Q: The target is an AMMECR1 domain-containing protein from Eumetazoa, possibly a single domain of it: MNCYRNTNRQIVQHNGYKRRIISKDMAFYCFDMLASHLYRVKEPSRPHFTNDSFPLFVTWKIGHDRRLRGCIGTFSTMPLHAGLKEYTLSSALRDSRFAPITKDELANLHCSVSLLTNFEEGVNCVDWEIGVHGIRIEFYNEKGHKRTATYLPEVAKEQGWTQIQTIDSLLRKGGYKAPISPEMRNTVKVTRYQSEKVTVSYNEFMAAKQRPT

The starting binder is an antibody Fv: VH: EVQLQESGPSLVKPSQTLSLTCSVTGDSITSDIWSWIRKFPGNKLEYMGYIDSSGKTNYHPSLKSRISITRDTSKNQHYLQLSSVTTEDTATYYCANLNNGYWGEGTLVTVSA VL: DIVLTQSPATLSVTPGDSVSLSCRASQSVLDLLHWYQQKSHESPRLLIKYASILESGIPSRFSGSGSGTDFTLSINSVETEDFGMYFCQQNYSRLRTFGGGTKLEIK

Co-folded model of the target and the binder:
């Protein structure tokens, strides 16, 4: 998933239990927010799903071949209701790679919501599973400056990297320029996390909107 | 310089709860991962579990029903509780930071009627 | 559990001898294998970290080698203060484990 990332850095607090938070209602809310904006009508009412705080991404794809149409999100935690509203509109209207989404496109859209969940501190820099976890590293560069860098869960698997290769790539991404030793890797603080994702089509949104009660 | 010191009773009766304190100086217990290890007669070492920088714990499966690791960040201490002890729990107990190889002095706990 | 098997269980040597201690892991631990010395009534002392890196303050007669599953601690010209127990420890999994130890004793 190619998404623009917010550069603000914040340590994400994590409860240790695996449970599924994501629901289609979150993506329905994003459709409702976008449609309301595009048709210049009143925003949807407060949603019934949790307002707990998560890092999140909203993705728009278009057409039968599901081409990327916009994707913006943040690794900072945000209350879910405000975060989904903000990133729905940002990803649809203010992704600089694309022209703003128009109301004529609405019927051909697919909306994905990704929540980043299950943040856990690793006991070492390889205490995470390729294909399951994204990772965020925190380290001090060769000049003593604190730096961070992050990969989403799919990156290491798509690149065919080992855990060590992924850490070394992430150190370079974060600006570490000296040779990377095992002692350097031991200083790296690793946080592992997972993502939950749901995708709905405009047709699914419209069907849900017409449902009684 | 980081230093670790175990404290607590040296004698515990069967069926009671073993309670030990690890006092840490020279580093914050919220900056790293802190472990408990015990050494049995015969020199066998057993990893018991850890508490991480956020206060989350992970325990050896064989001890999971009897062990609790907690902390008090204002005192910079972490604690081991092992319930329902038997004579087989007689060991020297260590607290440690295994990422850096720092160990406490150890404290012998004997479980005896 | 990652089982670390140390051999031999006991080495009897004369000061000045050179020795090698083996640690074999039941699965790869990469280079996240450490060697400790423990003398009677003392805490473990870290000798070698990451399979081959000598800890600061440890005499250069100690060295480590290996990766994956097979690891060796070597002592070149054993000195009288070297007698005691030696353990390997893997820091790879959340459930850290220790080898059964090798006792280095005077012949």
């Amino acid at each position: 998933m190619n998404c623009y990332r917010n550069t603000n850095r914040q340590i994400v607090q994590h409860n240790g239990y695996k449970r599924r938070i994501i629901s289609k209602d979150m993506a329905f809310y994003c459709f409702d927010m976008l449609a309301s904006h595009l048709y210049r009508v009143k925003e949807p009412s407060r949603p019934h799903f949790t307002n707990d705080s998560f890092p999140l991404f909203v993705t728009w794809k278009i057409g039968h071949d599901r081409r990327l149409r916009g994707c913006i999100g943040t690794f900072s935690t945000m209350p879910l209701h405000a975060g989904l509203k903000e990133y729905t509109l940002s990803s649809a209207l203010r992704d600089s790679r694309f022209a703003p989404i128009t109301k004529d496109e609405l019927a051909n859209l697919h909306c994905s919501v990704s929540l980043l969940t299950n943040f856990e501190e690793g006991v070492n820099c390889v205490d995470w599973e390729i294909g399951v976890h994204g990772i965020r590293i925190e380290f001090y560069n060769e000049k003593g400056h604190k730096r961070t860098a992050t990969y989403l869960p799919e990156v290491a698997k798509e690149q065919g990297w080992t855990q060590i290769q992924t850490i070394d790539s992430l150190l370079r991404k974060g600006g570490y320029k000296a040779p990377i030793s095992p002692e350097m890797r031991n200083t790296v603080k690793v946080t592992r996390y997972q993502s939950e994702k749901v995708t709905v089509s405009y047709n699914e949104f419209m069907a849900a909107k017409q449902r009684p009660t | 310089e980081v230093q670790l010191q175990e404290s607590g009773p040296s004698l515990v009766k069967p069926s009671q709860t073993l309670s030990l304190t690890c006092s840490v100086t020279g580093d914050s217990i919220t900056s790293d991962i802190w472990s408990w290890i015990r050494k049995f007669p015969g020199n066998k070492l057993e990893y018991m579990g850890y508490i991480d920088s956020s206060g989350k714990t992970n325990y050896h499966p064989s001890l999971k029903s009897r062990i609790s690791i907690t902390r008090d960040t204002s005192k910079n201490q972490h604690y081991l509780q092992l319930s329902s002890v038997t004579t087989e729990d007689t060991a020297t107990y260590y607290c440690a930071n295994l990422n850096n190889g720092y160990w406490g002095e150890g404290t012998l706990v004997t479980v005896s009627a | 559990d990652i089982v670390l098997t140390q051999s031999p269980a006991t080495l009897s040597v004369t000061p000045g001898d050179s020795v090698s201690l083996s640690c074999r892991a039941s699965q790869s631990v990469l280079d996240l294998l450490h060697w400790y010395q423990q003398k009677s009534h003392e805490s473990p002392r870290l000798l070698i970290k990451y399979a081959s890196i000598l800890e600061s303050g440890i005499p250069s007669r100690f060295s480590g080698s290996g990766s994956g599953t097979d690891f060796t601690l070597s002592i070149n010209s054993v000195e009288t203060e070297d007698f005691g127990m030696y353990f390997c420890q893997q820091n790879y999994s959340r459930l850290r484990t220790f080898g059964g130890g090798t006792k280095l004793e005077i012949k």

How does it sit?

A: All structures and binding effects here come from computation, with none measured at the bench. Numbering runs sequentially along each chain; binder residues are marked VH or VL, and the rest are the target's. VH CDR-H1 and CDR-H2, with VL CDR-L1 and CDR-L3, cover an acidic target loop from Glu120 to Asp127. VL CDR-L2, a nearby framework residue and VH CDR-H3 meet a helix bearing Pro182, Glu183 and Asn186.

Q: VL Lys49, in the framework, lies against Glu183 and forms a salt bridge with it. Is the Fv predicted to be a worse binder after K49R?

A: Yes, far worse. The mutant has no reliable modelled pose, so its contacts offer no explanation. Arginine keeps the charge, but its broader tip may fit poorly here.

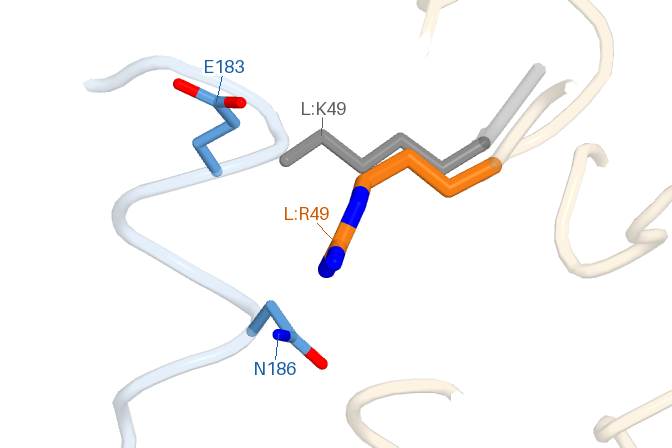
VL K49R near Glu183 and Asn186, with the old side chain gray, the new one orange and target residues blue. Dashes in these pictures mark polar contacts in a single prediction; the discussion ignores those that don't recur across predictions.

Q: VL Leu32, in CDR-L1, grazes Asn124 and Val126. VL Arg94, in CDR-L3, forms salt bridges with Glu120 and Asp127, rests on Val123 and Asp127, and sits near the like-charged Arg192. How would L32G with R94Y change the modelled interaction?

A: They would greatly weaken it, leaving no dependable pose. Losing the positive charge between the acids is a plausible cause, but glycine could also loosen CDR-L1, and this mutant cannot separate those effects.

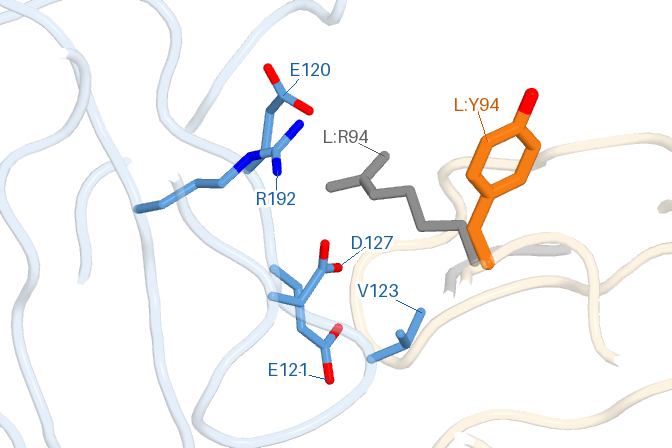
VL R94Y, overlaid on the earlier design's pose, with Glu120, Glu121, Val123, Asp127 and Arg192.

Q: VL Tyr92, in CDR-L3, leans on Val126 and makes a backbone hydrogen bond to Asn124. Do you estimate that Y92K improves, impairs or maintains binding?

A: It likely improves binding, and this becomes the best design so far. VL Lys92 keeps those contacts, while VH Ile33 loses touch with Glu121. No new contact explains the gain, though added positive charge may suit the acidic loop.

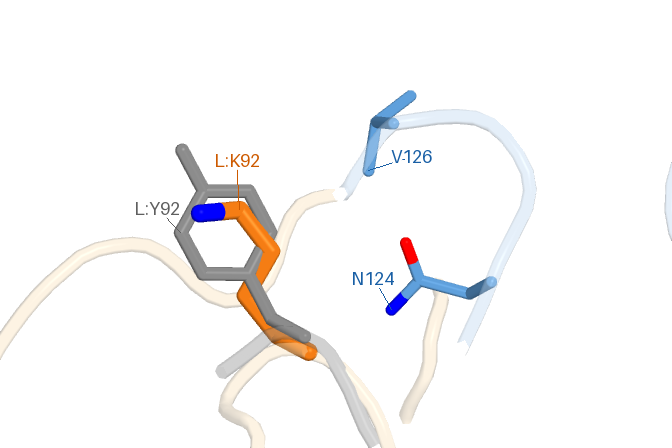
VL Y92K beside Asn124 and Val126.

Q: VH Asp52, in CDR-H2, presses against Glu121, which is also negative. Would the D52N mutant be expected to bind better or worse than the best design so far?

A: Better in the prediction, so D52N is kept alongside VL Y92K. The asparagine still contacts Glu121 and now hydrogen bonds to it. A neutral amide of similar size probably relieves the repulsion.

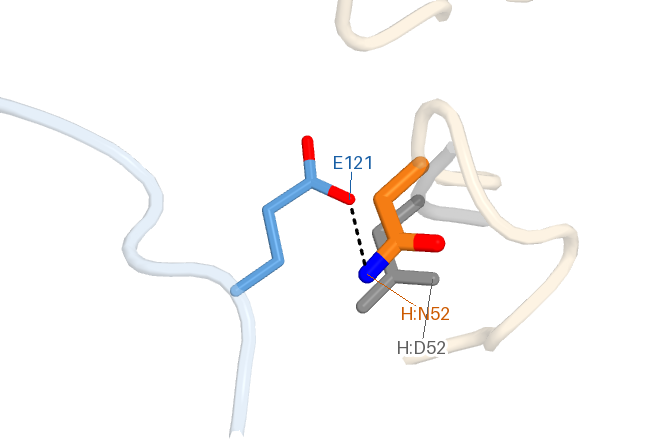
VH D52N beside Glu121.

Q: VL Arg94 still bridges Glu120 and Asp127 and touches Val123. Does R94L alone sacrifice predicted binding strength?

A: Yes, a great deal, and no trustworthy pose emerges. Leucine, like tyrosine earlier, cannot form salt bridges, which suggests that this charge anchors the Fv despite the nearby Arg192.

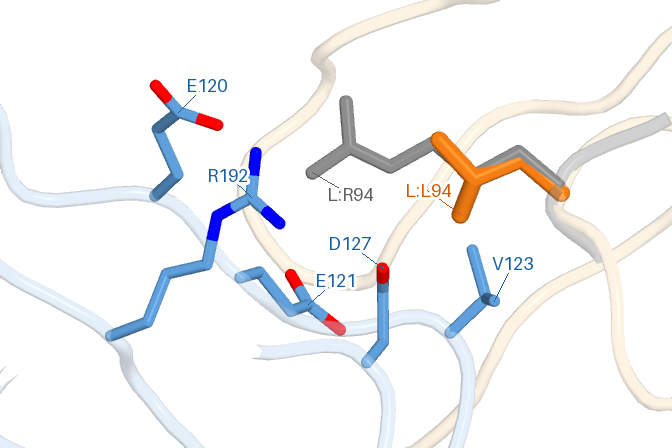
VL R94L, overlaid on the earlier design's pose, with Glu120, Glu121, Val123, Asp127 and Arg192.

Q: VL Lys49 remains paired with Glu183. Would K49R disrupt modelled binding in the current background?

A: Yes, predicted binding is weaker, so lysine stays. This time there is a pose, in which arginine only brushes Glu183 and the salt bridge is gone. The pairing seems to depend on lysine's shape as well as its charge.

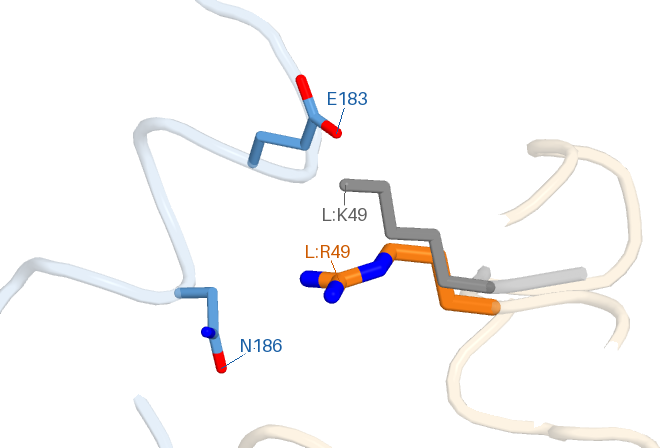
VL K49R near Glu183 and Asn186.

Q: VH Ile33, in CDR-H1, rests on Val123. Is the I33Q mutant predicted to be a worse binder than the best design so far?

A: Yes, it is computed to bind worse. Glutamine keeps contact with Val123 and even hydrogen bonds to its backbone. That bond apparently does not repay the loss of a nonpolar partner for the valine.

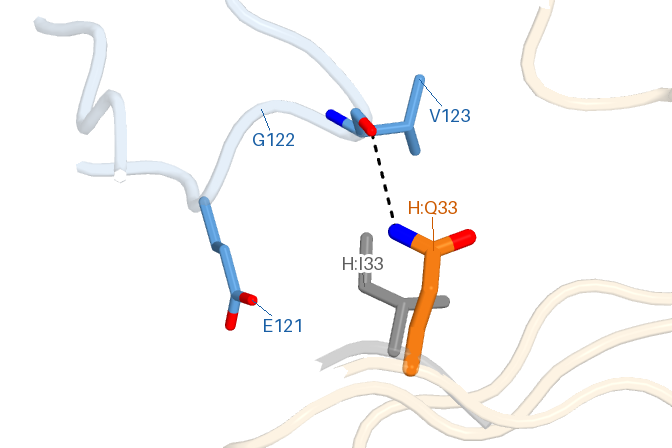
VH I33Q with Glu121, Gly122 and Val123.

Q: VH Asn52 lies against Glu121 and hydrogen bonds to it. How would N52T change the predicted interaction?

A: It likely wouldn't change it, and asparagine is retained. Threonine keeps a hydrogen bond without the close packing. Since either neutral residue serves, shedding the original negative charge looks like the main benefit here.

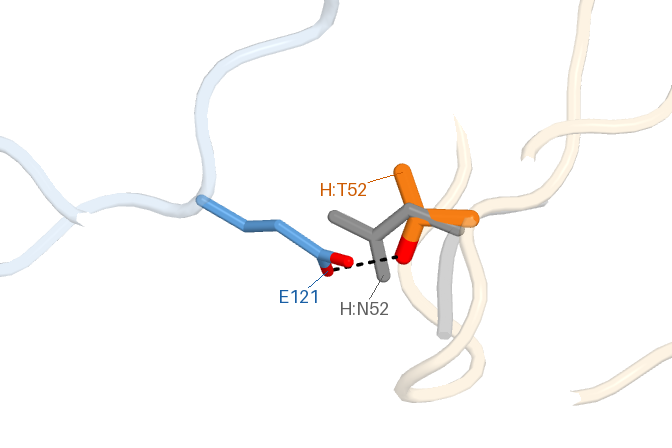
VH N52T beside Glu121.

Q: VL Leu32 lightly touches Asn124 and Val126, and VL Arg96, in CDR-L3, hydrogen bonds to the Val123 backbone. What is your estimate for L32Y with R96L?

A: They likely impair binding severely. VL Tyr32 settles on Asn124, Val126 and Ile164, but VL Leu96 makes no lasting contact. VL Lys92 loses its backbone bond to Asn124, while VL Arg94 gains a bond to the Glu121 backbone. The bulky ring may shift the loop, or the arginine may be missed; neither replacement can be singled out.

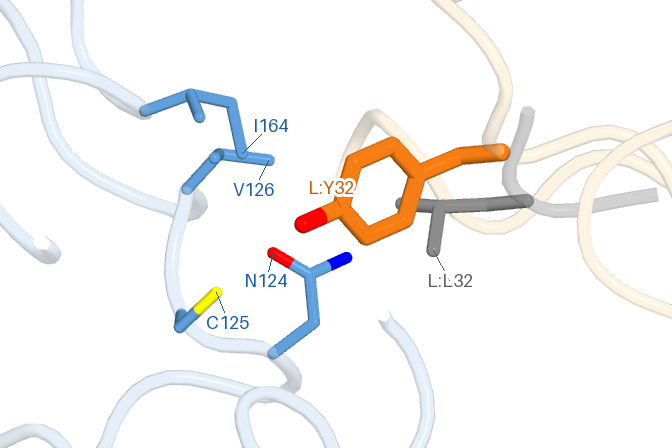
VL L32Y with Asn124, Cys125, Val126 and Ile164.

Q: VH Ser53, in CDR-H2, hydrogen bonds to Glu121 through backbone and side chain. Would the S53D mutant be expected to bind better or worse?

A: Worse than the best design so far, by prediction. Aspartate finds a salt bridge with Lys189, but gives up the bonds to Glu121 and puts a like charge beside it. VH Asn52 also stops packing there, although VL Arg94 bonds to the Glu121 backbone. As at VH position 52, an acid seems unwelcome.

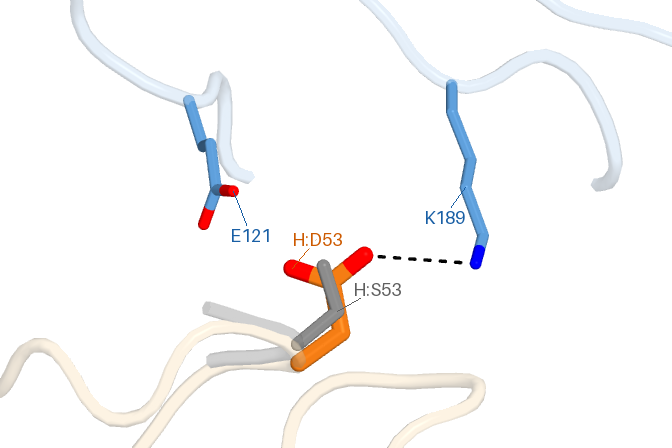
VH S53D with Glu121 and Lys189.

Q: VH Asn99, in CDR-H3, makes a backbone hydrogen bond to Asn186. Does N99V sacrifice computed binding strength?

A: Yes, predicted strength falls. Valine hardly reaches Asn186, and new packing of VL Leu32 on Asn124 and VL Arg96 on Val123 does not compensate. Its branched side chain may pull the backbone out of bonding position.

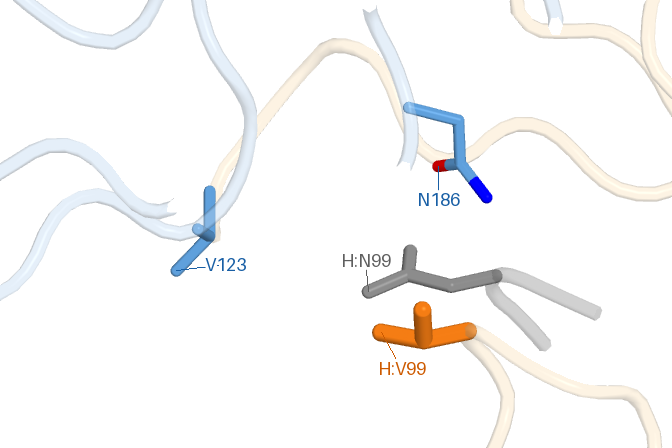
VH N99V with Val123 and Asn186.

Q: VH Asp32, in CDR-H1, just reaches Lys189. VL Tyr50, in CDR-L2, covers Pro182, Glu183 and Asn186 and hydrogen bonds to Asn186. Would VH D32N with VL Y50L disrupt binding in the model?

A: No, they enhance predicted binding, and both join the best design so far. VH Asn32 has no stable contact, while VL Leu50 covers the same helix residues without the hydrogen bond. VH Asn99 gains a bond to the Val123 backbone, VL Leu32 packs on Asn124, and VL Arg96 on Val123. VH Asn52 loses its bond to Glu121, and VL Ile53 leaves Pro182. The Fv may be seating differently, but this mutant cannot show which replacement is responsible.

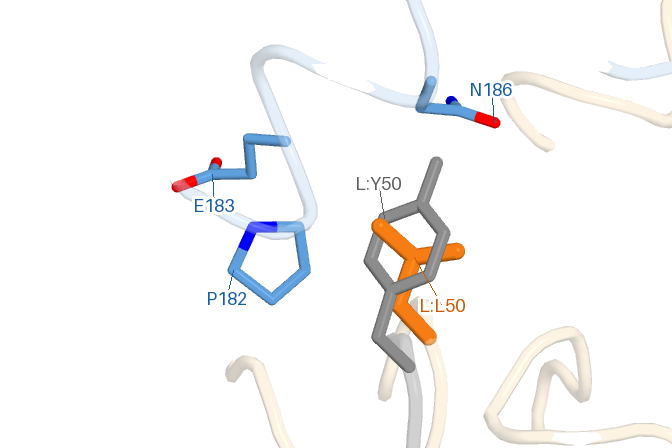
VL Y50L with Pro182, Glu183 and Asn186.

Q: VH Ser54, in CDR-H2, skims Glu121. Is the Fv predicted to be a worse binder after S54K?

A: No, it is expected to bind about the same, and serine stays. Lysine also only skims Glu121, forming no salt bridge, so being near an acid seems insufficient.

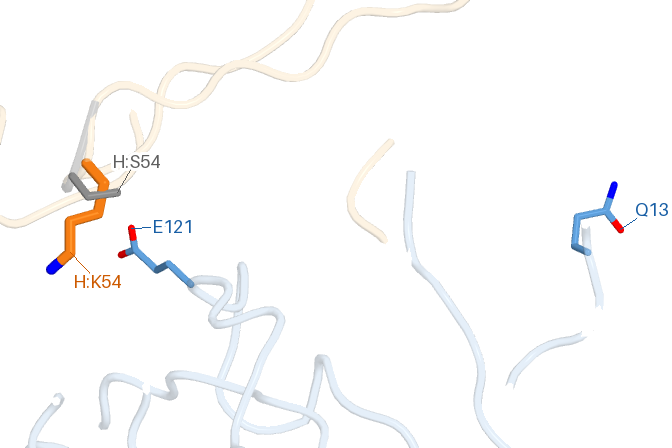
VH S54K with Gln13 and Glu121.

Q: VH Tyr50, in CDR-H2, sits against Val123. How would Y50W change the modelled interaction?

A: It likely wouldn't, so tyrosine remains. Tryptophan makes the same contact, suggesting that either aromatic ring covers the valine adequately.

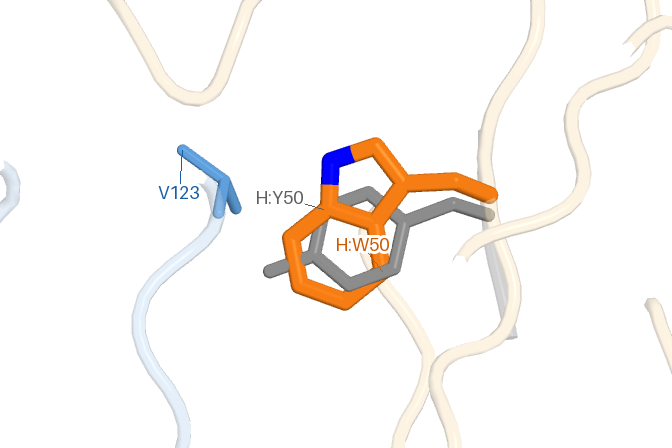
VH Y50W beside Val123.

Q: VL Asp31, in CDR-L1, has a glancing contact with Pro182. Do you estimate that D31S improves, impairs or maintains binding?

A: It likely maintains binding and is not carried forward. Serine has no persistent target contact, so this edge position probably contributes little.

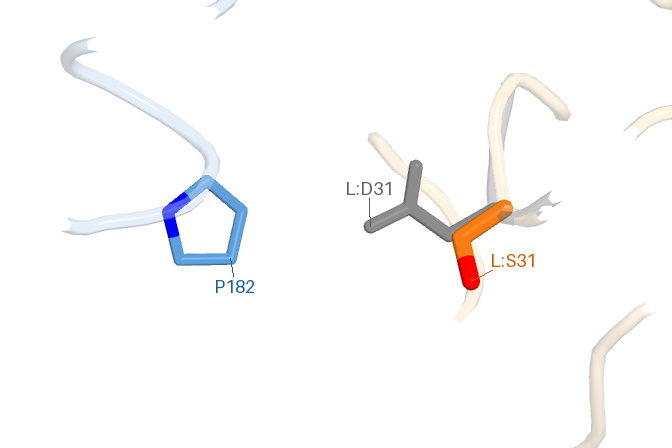
VL D31S near Pro182.

Q: VH Asn32 has no regular partner on the target. Would the N32D reversion be expected to bind better or worse?

A: Neither; the prediction is about the same, and asparagine stays. Aspartate grazes Lys189 again, VH Ser31 and VH Ser54 gain backbone bonds to Lys189 and Glu121 respectively, and VH Asn99 loses its bond to Val123. This points to VL Y50L as the source of the earlier gain, perhaps because leucine fits the helix more easily.

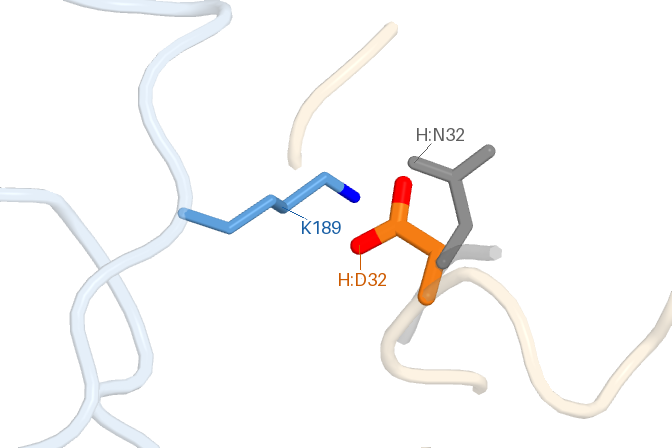
VH N32D near Lys189.

Q: Which design is best overall?

A: The one with VH D32N and D52N plus VL Y50L and Y92K: VH: EVQLQESGPSLVKPSQTLSLTCSVTGDSITSNIWSWIRKFPGNKLEYMGYINSSGKTNYHPSLKSRISITRDTSKNQHYLQLSSVTTEDTATYYCANLNNGYWGEGTLVTVSA VL: DIVLTQSPATLSVTPGDSVSLSCRASQSVLDLLHWYQQKSHESPRLLIKLASILESGIPSRFSGSGSGTDFTLSINSVETEDFGMYFCQQNKSRLRTFGGGTKLEIK

It is predicted to bind far better than the start, with moderate confidence in the modelled interface.

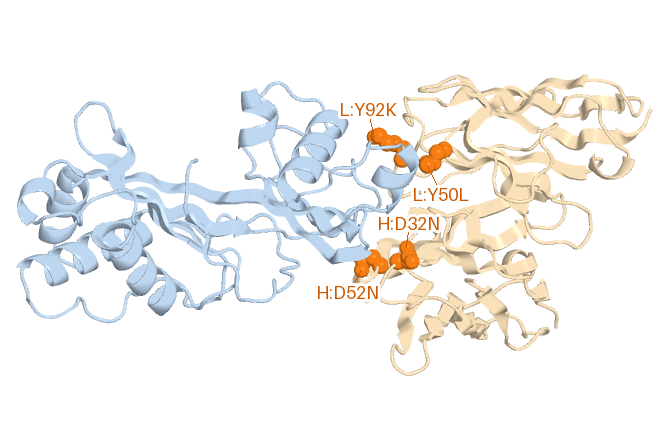
The final complex, target pale blue and binder pale orange, with side chains that differ from the start as orange spheres.

Q: What does this target want from a binder?

A: On the acidic loop, the predictions favor VL Arg94 pairing with Glu120 and Asp127, lysine at VL 92, and small, neutral, polar residues at VH 52 and 53 facing Glu121. Val123 suits nonpolar cover from VH Ile33 and an aromatic at VH 50. On the helix, they favor VL Lys49 against Glu183, leucine at VL 50, and VH Asn99 bonding to Asn186.

They disfavor acids beside Glu121, uncharged residues at VL 94, arginine at VL 49, glutamine at VH 33 and valine at VH 99. VL Leu32 and Arg96 are safest kept, though neither is replaced alone in any mutant. The replacements at peripheral VH 32, VH 54 and VL 31 make little predicted difference.